The binder covers a patch of β-strands and flanking helices on a bacterial DUF559 domain-containing protein. It is a nanobody, numbered here sequentially along its chain. A structure prediction model supplies every structure and binding outcome below, and nothing has been measured.

Target: MTQLYNKDSEKEKRRLLRQNITKCETLLWEKLRDRQLENCKFRRQYSVDKFVIDFYSPELRLAIEIDGESHFEKGAVEYDKARQEFIESAKITFIRFTNNDVYGNFSGVLESIAEKIRELRE

Starting nanobody: QVQLVETGGGLVQAGGSLRLSCATSGFSVSNYPMGWYRQAPGKERELVASITVVGNTKYADSVKGRFTISRDNAKNTISLEMNSLKPDDTAVYYCNILLGYYGGEENWGQGTQVTVSS

The predicted pose of the binder on its target:
């Protein structure tokens, strides 16, 4: 009984976290698409080797990710480590934001990306 | 290779202050959420402060109002200003990319000891 209630509660918590990440990804894409930010082309859900990157600029080798609070679960940490080791070996610059950053300071997220674009260009 | 080097620890009397510094290399502190952790003997390592790429900060309840995390992108460093220190703050302090992101579990530095005497 108690274990079943805890399982249902954890399942609903995970569902809500995933929905929040998806909303944040949609918000950011609406400002990155069509070269809207610093005339930089981004692709979403871009495959590199066996990994998928939320947003990627081939011009700059710049990867952008939005991470939710469930990102800190144990299994997610090991997967993320392997992924990041690959990204470093491919010389990809990687910027990671939280969903709270996107909701609470979206303009700061956009400015941080714009600054990185300008930095990587020269 | 990601490297983190913590400095600034020492022995201080209760009520005193210390400023910790974390020199990083192999990545840019401007690209990742960063954190300060501490580990007292016999206890698990705990997050005491974090700062996101856009500058949002969070603090453990035990250090709120006393500790301030900051980042210097030009020097590629993270700092922790610790004021009103208490004996319970005695621990080895570590900086890292916020756990759950890549590199955190294999790139720990040696840490810097903070000892607060009563």
């Amino acid at each position: 009984m108690t274990q079943l209630y805890n399982k249902d509660s954890e399942k609903e918590k995970r569902r809500l976290l995933r929905q929040n990440i998806t909303k944040c990804e949609t918000l950011l894409w609406e400002k990155l698409r069509d070269r809207q930010l610093e005339n930089c082309k981004f692709r979403r859900q871009y495959s590199v080797d066996k990994f998928v990157i939320d947003f990627y600029s081939p011009e700059l080798r710049l990867a952008i990710e939005i991470d939710g609070e469930s990102h800190f679960e144990k299994g997610a940490v090991e997967y993320d480590k392997a992924r990041q080791e690959f990204i470093e070996s491919a010389k990809i610059t990687f910027i990671r934001f939280t969903n709270n950053d996107v909701y609470g300071n979206f303009s700061g997220v956009l400015e941080s990306i714009a600054e990185k674009i300008r930095e990587l260009r020269e | 290779q990601v490297q983190l080097v913590e400095t600034g620890g020492g022995l201080v009397q209760a009520g005193g202050s210390l400023r910790l510094s974390c020199a990083t290399s192999g990545f840019s502190v401007s690209n990742y959420p960063m954190g300060w952790y501490r580990q007292a003997p016999g206890k698990e390592r705990e997050l005491v402060a974090s700062i996101t790429v856009v500058g949002n900060t969070k603090y453990a309840d035990s250090v709120k109002g006393r500790f301030t995390i900051s980042r210097d992108n030009a020097k590629n460093t993270i700092s922790l200003e610790m004021n009103s220190l208490k004996p319970d703050d005695t621990a080895v302090y570590y900086c890292n990319i916020l756990l759950g992101y890549y590199g955190g579990e294999e790139n720990w530095g040696q840490g810097t000891q903070v000892t607060v005497s009563s």

CDR1 lies along the target strand from Phe94 to Arg96, CDR2 sits by target Phe97 and Asp101, and CDR3 reaches toward target Asp67, His71 and Gln84. Each mutant is built on the template, the best design so far, and compared with it.

## Mutant 1: S30T+T52M+Y102F

Binder Ser30, Thr52 and Tyr102 hydrogen-bond to target Lys116, Asp101 and Glu88, respectively. Predicted affinity decreases sharply, and the model cannot place the binder reliably. Methionine has no hydroxyl to offer Asp101, one possible cause among three substitutions.

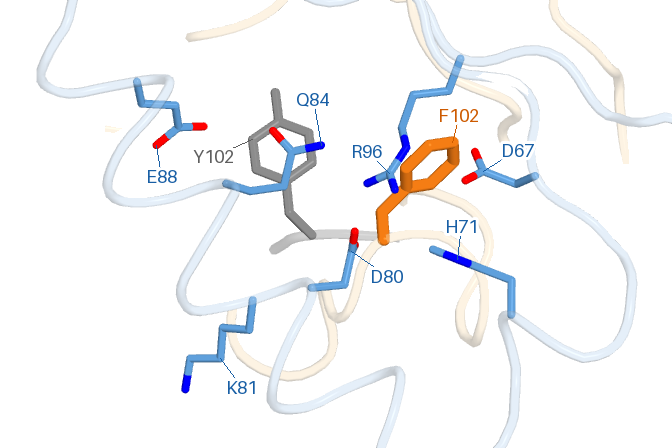
Y102F overlaid on the template pose near target Gln84 and Glu88, with the old side chain gray, the new one orange and target residues blue. Only one of the repeated predictions is pictured each time, with dashes for its possible hydrogen bonds; a bond that most other predictions lack is treated as absent in the text.

## Mutant 2: N56G+K58E+Y102F

Binder Asn56 hydrogen-bonds to target Asp101, Lys58 grazes target Asn100, and Tyr102 meets target Gln84 and Glu88. Predicted binding is essentially unchanged, so the template stays. In a shifted pose, Glu58 touches target Phe72 and hydrogen-bonds to Asn100, perhaps offsetting the contacts lost at Gly56 and Phe102.

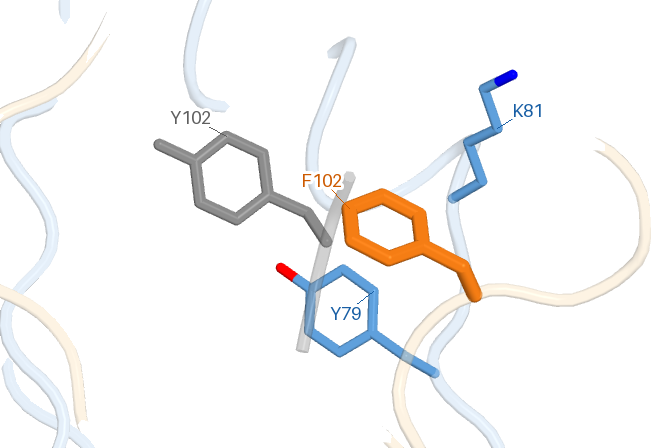
Y102F near target Tyr79 and Lys81, with the old binder overlaid on the new pose.

## Mutant 3: N31Y+P33R+E106F

Binder Asn31 hydrogen-bonds to target Lys116 and, backbone to backbone, to Arg96. Pro33 rests against that arginine, and Glu106 forms a salt bridge with target Lys81. The combination is computed to be highly unfavorable, with no dependable pose. Arg33 would put like charges together, while Phe106 cannot keep the salt bridge.

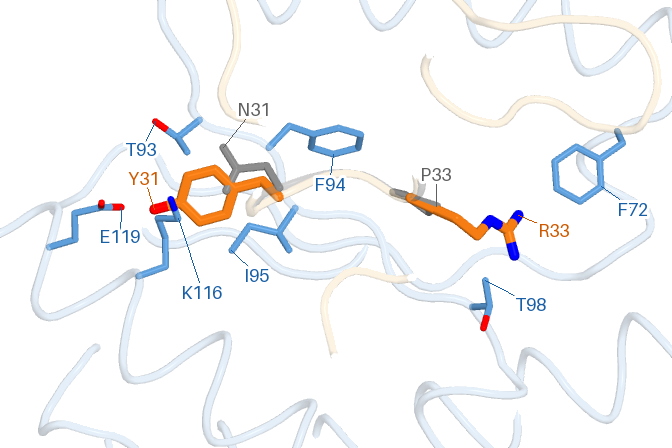
N31Y+P33R overlaid on the template pose near target Phe94, Ile95 and Lys116.

## Mutant 4: V53Y+L99F+G100F

Binder Val53 nestles against target Ile95 and Phe97, Leu99 skims target Phe72, and the Gly100 backbone hydrogen-bonds to target His71. The modelled interaction gets much weaker, and the docking becomes uncertain. Three new aromatic rings may be more than these sites can hold.

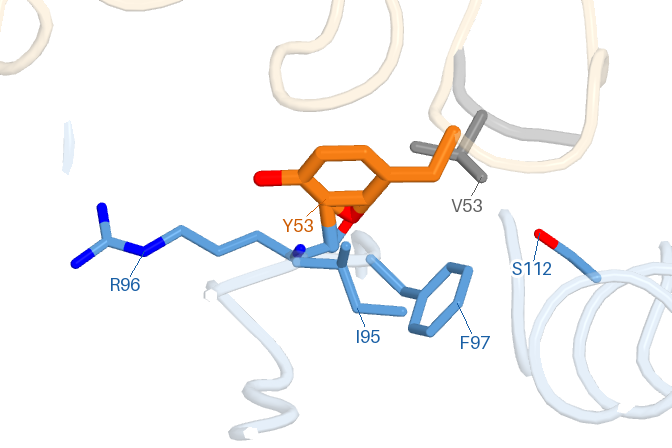
V53Y beside target Ile95, Phe97 and Ser112.

## Mutant 5: T52H+E105L

Binder Thr52 hydrogen-bonds to target Asp101, whereas Glu105 has no lasting partner. The predicted effect is strongly negative, and no clear binding mode emerges. Since only Thr52 was engaged, the bulkier histidine is the likelier cause.

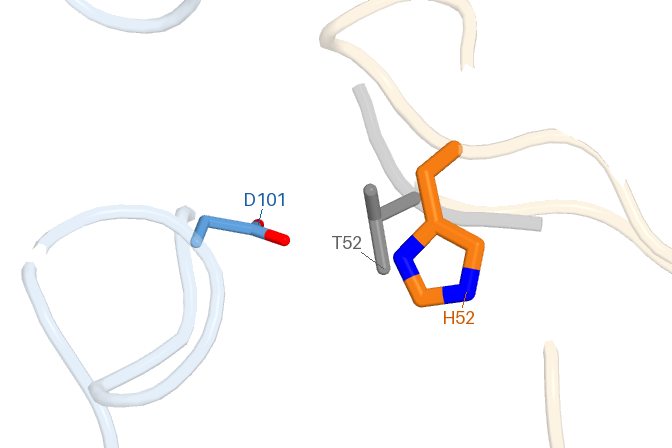
T52H beside target Asp101.

## Mutant 6: T52N+Y102H

Binder Thr52 and Tyr102 each hydrogen-bond to a target carboxylate, Asp101 and Glu88. Predicted binding is greatly reduced, leaving the pose unresolved. Both replacements can donate hydrogen bonds, so polarity alone seems insufficient without the appropriate shape and reach.

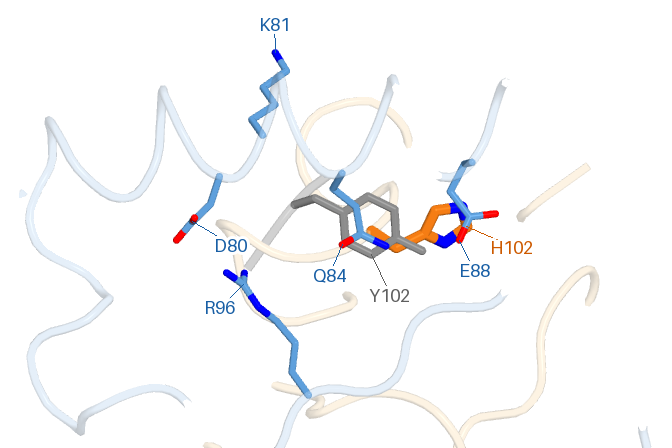
Y102H near target Gln84, Glu88 and Arg96.

## Mutant 7: N56I+Y102F+G103T

Binder Asn56 hydrogen-bonds to target Asp101, Tyr102 contacts target Gln84 and Glu88, and Gly103 has no regular partner. Predicted affinity increases, and this mutant becomes the template.

Ile56 only brushes target Asn100 and Asp101, Phe102 stays against Gln84, and Thr103 grazes target Lys81. The backbone of binder Val54 gains a hydrogen bond to target Asn105. CDR2 may be better seated, though no single substitution can be credited.

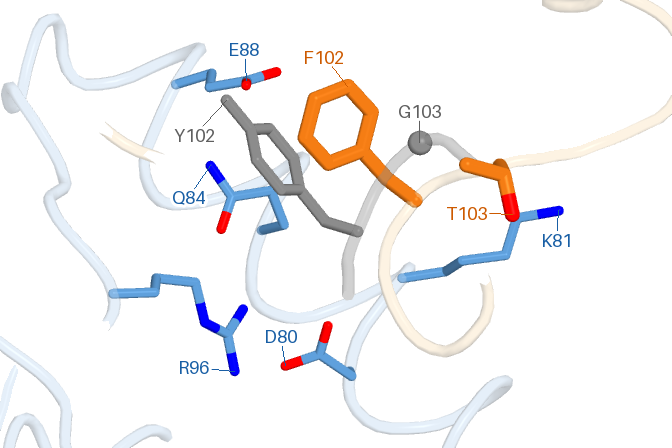
Y102F+G103T near target Lys81, Gln84 and Glu88.

## Mutant 8: V54Q+G100T+T103Q

Binder Val54 fits among target Phe97, Asp101, Asn105, Gly108 and Val109. The Gly100 backbone bonds to target His71, and Thr103 skims target Lys81. The modelled interaction weakens drastically, with no trustworthy pose. A long polar glutamine probably suits the partly hydrophobic niche of Val54 poorly.

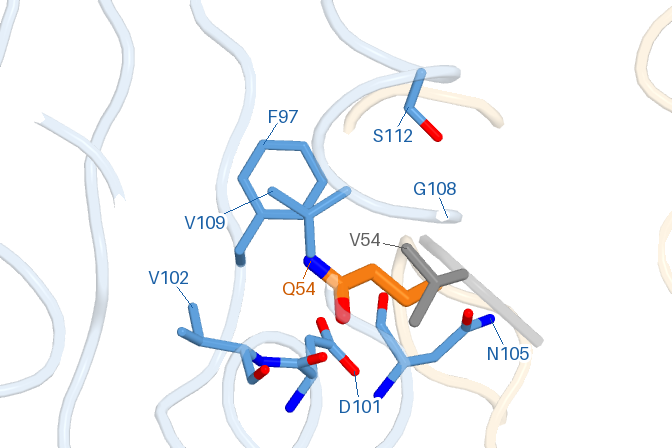
V54Q overlaid on the template pose among target Phe97, Asn105, Gly108 and Val109.

## Mutant 9: N31F+L98Y+F102Y

Binder Asn31 contacts target Ile95, Arg96 and Lys116, Leu98 makes no persistent contact, and Phe102 leans on target Gln84. Predicted affinity falls steeply, and the binder's placement is uncertain. Tyr102 was tolerated at the start, so suspicion falls on the other rings, especially Phe31, which cannot hydrogen-bond to Lys116.

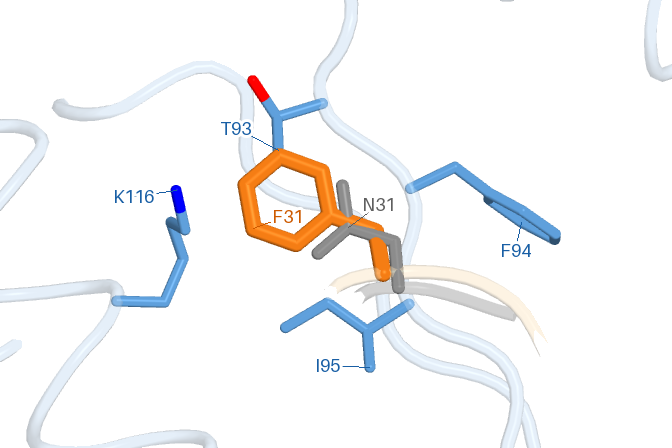
N31F near target Phe94, Ile95 and Lys116.

## Mutant 10: V53Y+V54N+F102N

Binder Val53 and Val54 cover target Ile95, Phe97 and Val109, while Phe102 touches target Gln84. These substitutions are computed to be very unfavorable, and no reliable complex results. Enlarging one valine and making the other polar plausibly spoils their hydrophobic fit.

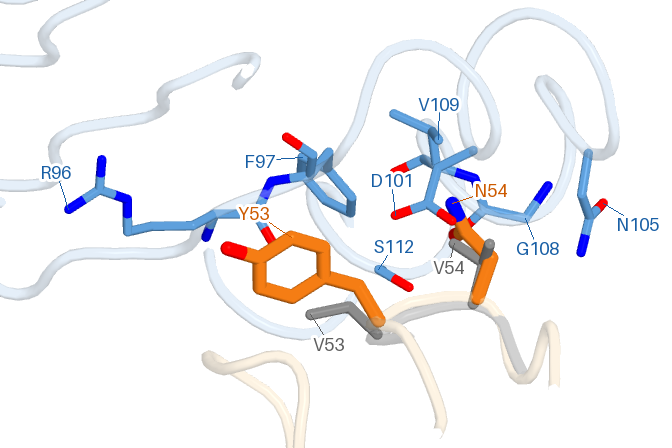
V53Y+V54N overlaid on the template pose near target Phe97, Asn105 and Val109.

## Mutant 11: S30N+Y32W+G100H

Binder Ser30 hydrogen-bonds to target Lys116, Tyr32 bonds to target Gln84 and touches Arg96, and the Gly100 backbone bonds to target His71. Predicted binding is reduced.

Trp32 spreads over target Gln84, Phe94 and Arg96, and His100 meets target Phe72. Binder Thr103 gains target Val77, and Glu106 pairs with target Lys81. However, the hydrogen bonds at all three substituted positions disappear, and binder Tyr101 leaves His71. The added contacts apparently do not repay those losses.

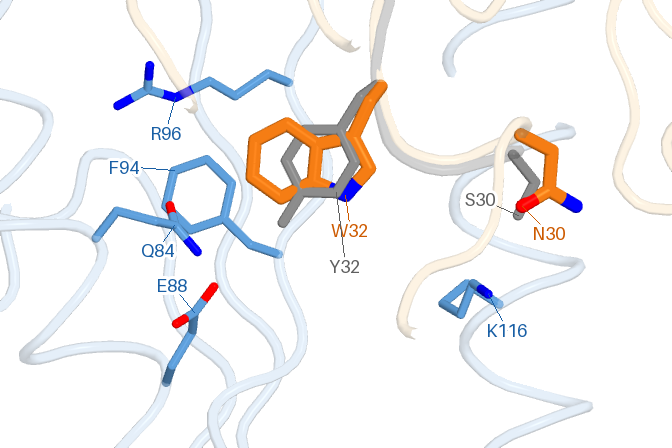
Y32W+S30N near target Gln84, Phe94, Arg96 and Lys116.

## Mutant 12: T52R+G100V+Y101D

Binder Thr52 and Gly100 bond to target Asp101 and His71. Tyr101 hydrogen-bonds to target Asp67 and lies against His71, Phe72 and Arg96. The predicted effect is severely negative, with the pose undetermined. Aspartate would face the like charge of Asp67, and arginine may be too large for position 52 despite its complementary charge.

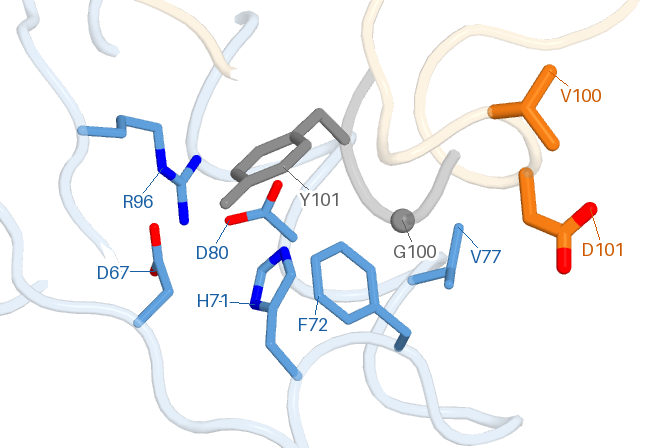
Y101D+G100V overlaid on the template pose near target Asp67, His71 and Arg96.

## Mutant 13: L98E+L99G

Binder Leu98 has no stable partner, and Leu99 just reaches target Phe72. The modelled interaction gets stronger, and both substitutions pass into the template.

Glu98 makes a hydrogen bond involving backbone with target Arg96, and Gly99 lightly touches target His71 and Phe72. Binder Ser30 loses its bond to target Lys116, and Tyr101 its contact with His71. Glycine may let CDR3 settle with an acidic residue near the arginine, though the two effects cannot be separated.

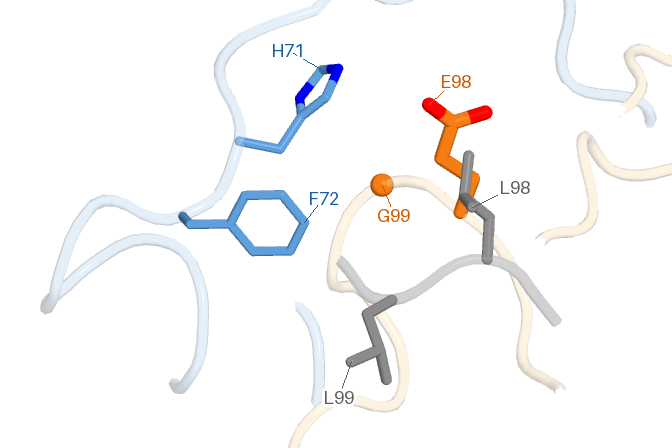
L98E+L99G near target His71 and Phe72.

## Mutant 14: G99L+F102Y

Binder Gly99 skims target His71 and Phe72, and Phe102 grazes target Gln84. Restoring the starting residues decreases predicted affinity sharply. Tyr102 rests on Gln84 and Leu99 brushes target Ser70, but binder Pro33 and Glu98 both lose their hold on target Arg96. The Glu98 bond may therefore depend on glycine next door.

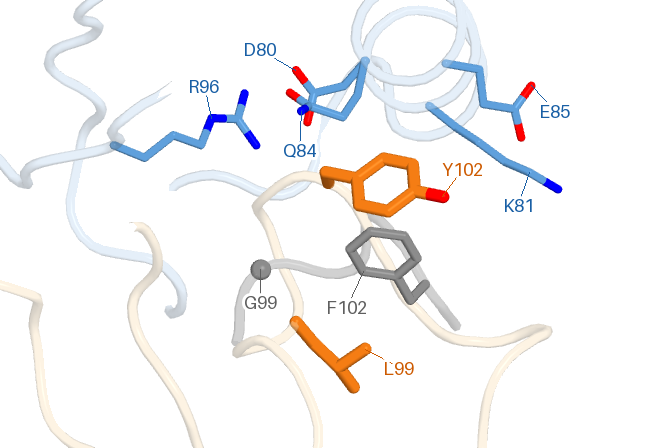
F102Y+G99L near target Gln84 and Arg96, with the old binder overlaid on the new pose.

## Mutant 15: K58E+G99L+Y101S

Binder Lys58 has no consistent contact, and Gly99 lies near target His71 and Phe72. Tyr101 bonds to target Asp67 and lies against Asp80 and Arg96. The set is computed to be unfavorable.

The pose moves, bringing binder Glu58 and Leu47 onto target Phe72, Glu98 onto Ser70 and Leu99 near Val77. Ser101 keeps the Asp67 bond but lacks the ring's contacts, suggesting that a hydroxyl does only part of tyrosine's job.

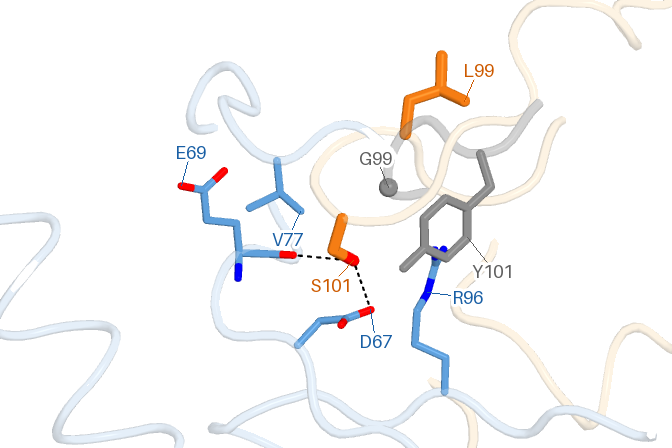
Y101S+G99L near target Asp67, Val77 and Arg96, with the old binder overlaid on the new pose.

## Mutant 16: Y32L+I56P+G99V

Binder Tyr32 rests on target Phe94, Ile56 brushes target Asn100 and Asp101, and Gly99 skims target His71 and Phe72. Predicted binding is much reduced.

Leu32 touches Phe94 and Arg96 in a displaced pose, Pro56 grazes Asp101, and Val99 finds no partner. The bonds from binder Val54 to target Asn105 and from Glu98 to Arg96 both vanish, perhaps because proline and valine restrict their loops.

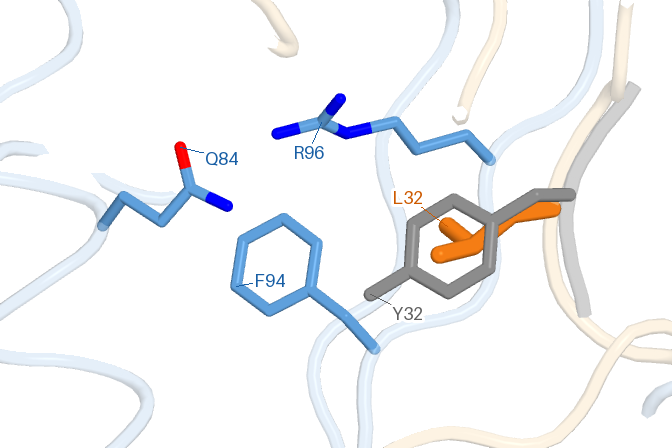
Y32L near target Gln84, Phe94 and Arg96.

## Mutant 17: T52I+I97K

Binder Thr52 hydrogen-bonds to target Asp101, and Ile97 makes glancing contact with target Arg96. The modelled interaction becomes far weaker, without a credible pose. Isoleucine keeps threonine's branching but lacks its hydroxyl, and lysine brings positive charge toward the arginine. Either could be responsible.

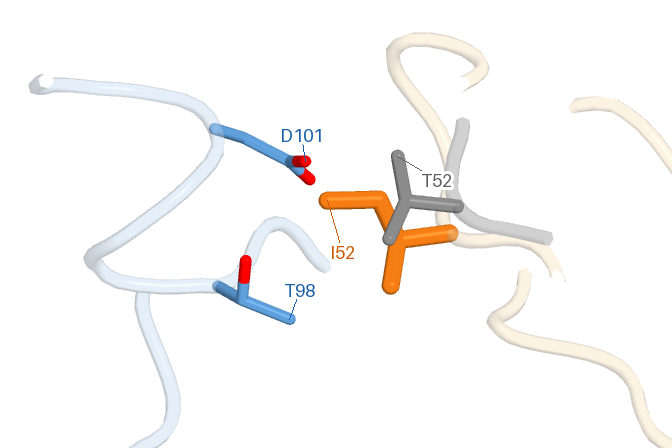
T52I overlaid on the template pose beside target Thr98 and Asp101.

## Mutant 18: N31Y+V53I

Binder Asn31 hydrogen-bonds to target Lys116 and the backbones of Phe94 and Arg96, and shares target Ile95 with Val53. The predicted effect is heavily negative, and the binding mode is unclear. Tyrosine probably cannot reproduce the short amide's bonding, although isoleucine's extra bulk may also matter.

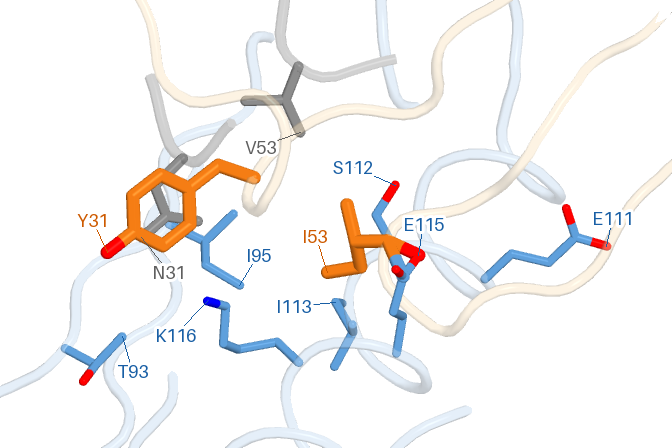
N31Y+V53I near target Ile95, Ser112 and Lys116.

## Mutant 19: T52S+V54F

Binder Thr52 bonds to target Asp101, and Val54 sits between target Phe97, Gly108 and Val109. Predicted affinity drops greatly, and the model settles on no pose. Serine retains a hydroxyl, so crowding by phenylalanine is the more obvious explanation, but threonine's methyl group could count too.

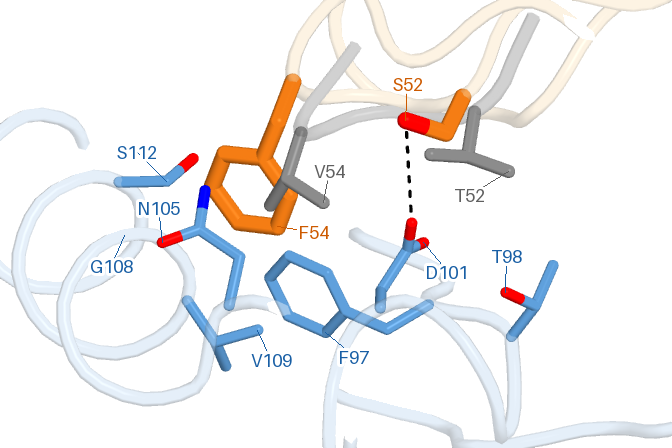
V54F+T52S near target Phe97, Asp101, Gly108 and Val109.

## What the target asks of a binder

The best design is mutant 13, carrying N56I+L98E+L99G+Y102F+G103T. Its predicted binding is greatly improved over the start, and its modelled interface is moderately confident.

Final nanobody: QVQLVETGGGLVQAGGSLRLSCATSGFSVSNYPMGWYRQAPGKERELVASITVVGITKYADSVKGRFTISRDNAKNTISLEMNSLKPDDTAVYYCNIEGGYFTGEENWGQGTQVTVSS

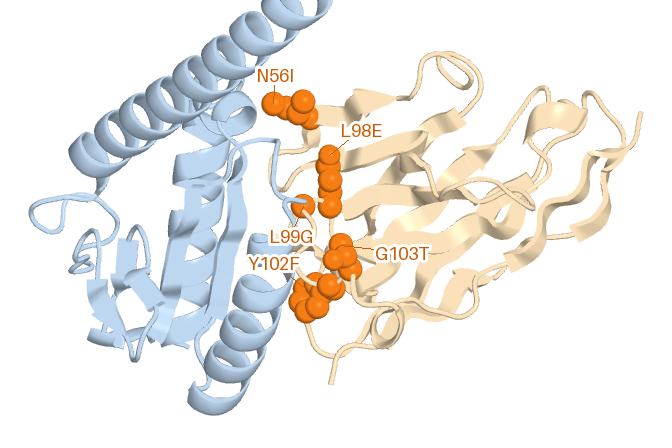
The final complex, with the target pale blue, the binder pale orange and side chains that differ from the start as orange spheres.

The predictions favor compact side chains along the target strand and neighboring helices. Binder position 31 suits a short amide that bonds to target Phe94 and Lys116, with Tyr32 and Pro33 covering target Phe94 and Arg96. Position 52 suits threonine, its hydroxyl facing target Asp101. Positions 53 and 54 suit small hydrophobic valines against target Ile95, Phe97 and Val109.

In CDR3, the predictions favor Glu98 paired with Gly99 to engage target Arg96, and Tyr101 to bond with target Asp67 while covering Asp80 and Arg96. The starting hydrogen bonds from binder positions 30, 56 and 102 appear dispensable.

The substitutions to avoid, by these predictions, are aromatic rings at binder position 31, replacements for Thr52 or Gly100, larger or polar residues at 53 and 54, and bulk at 99 beside Glu98. Every mutant combines substitutions, so each of these preferences remains an inference.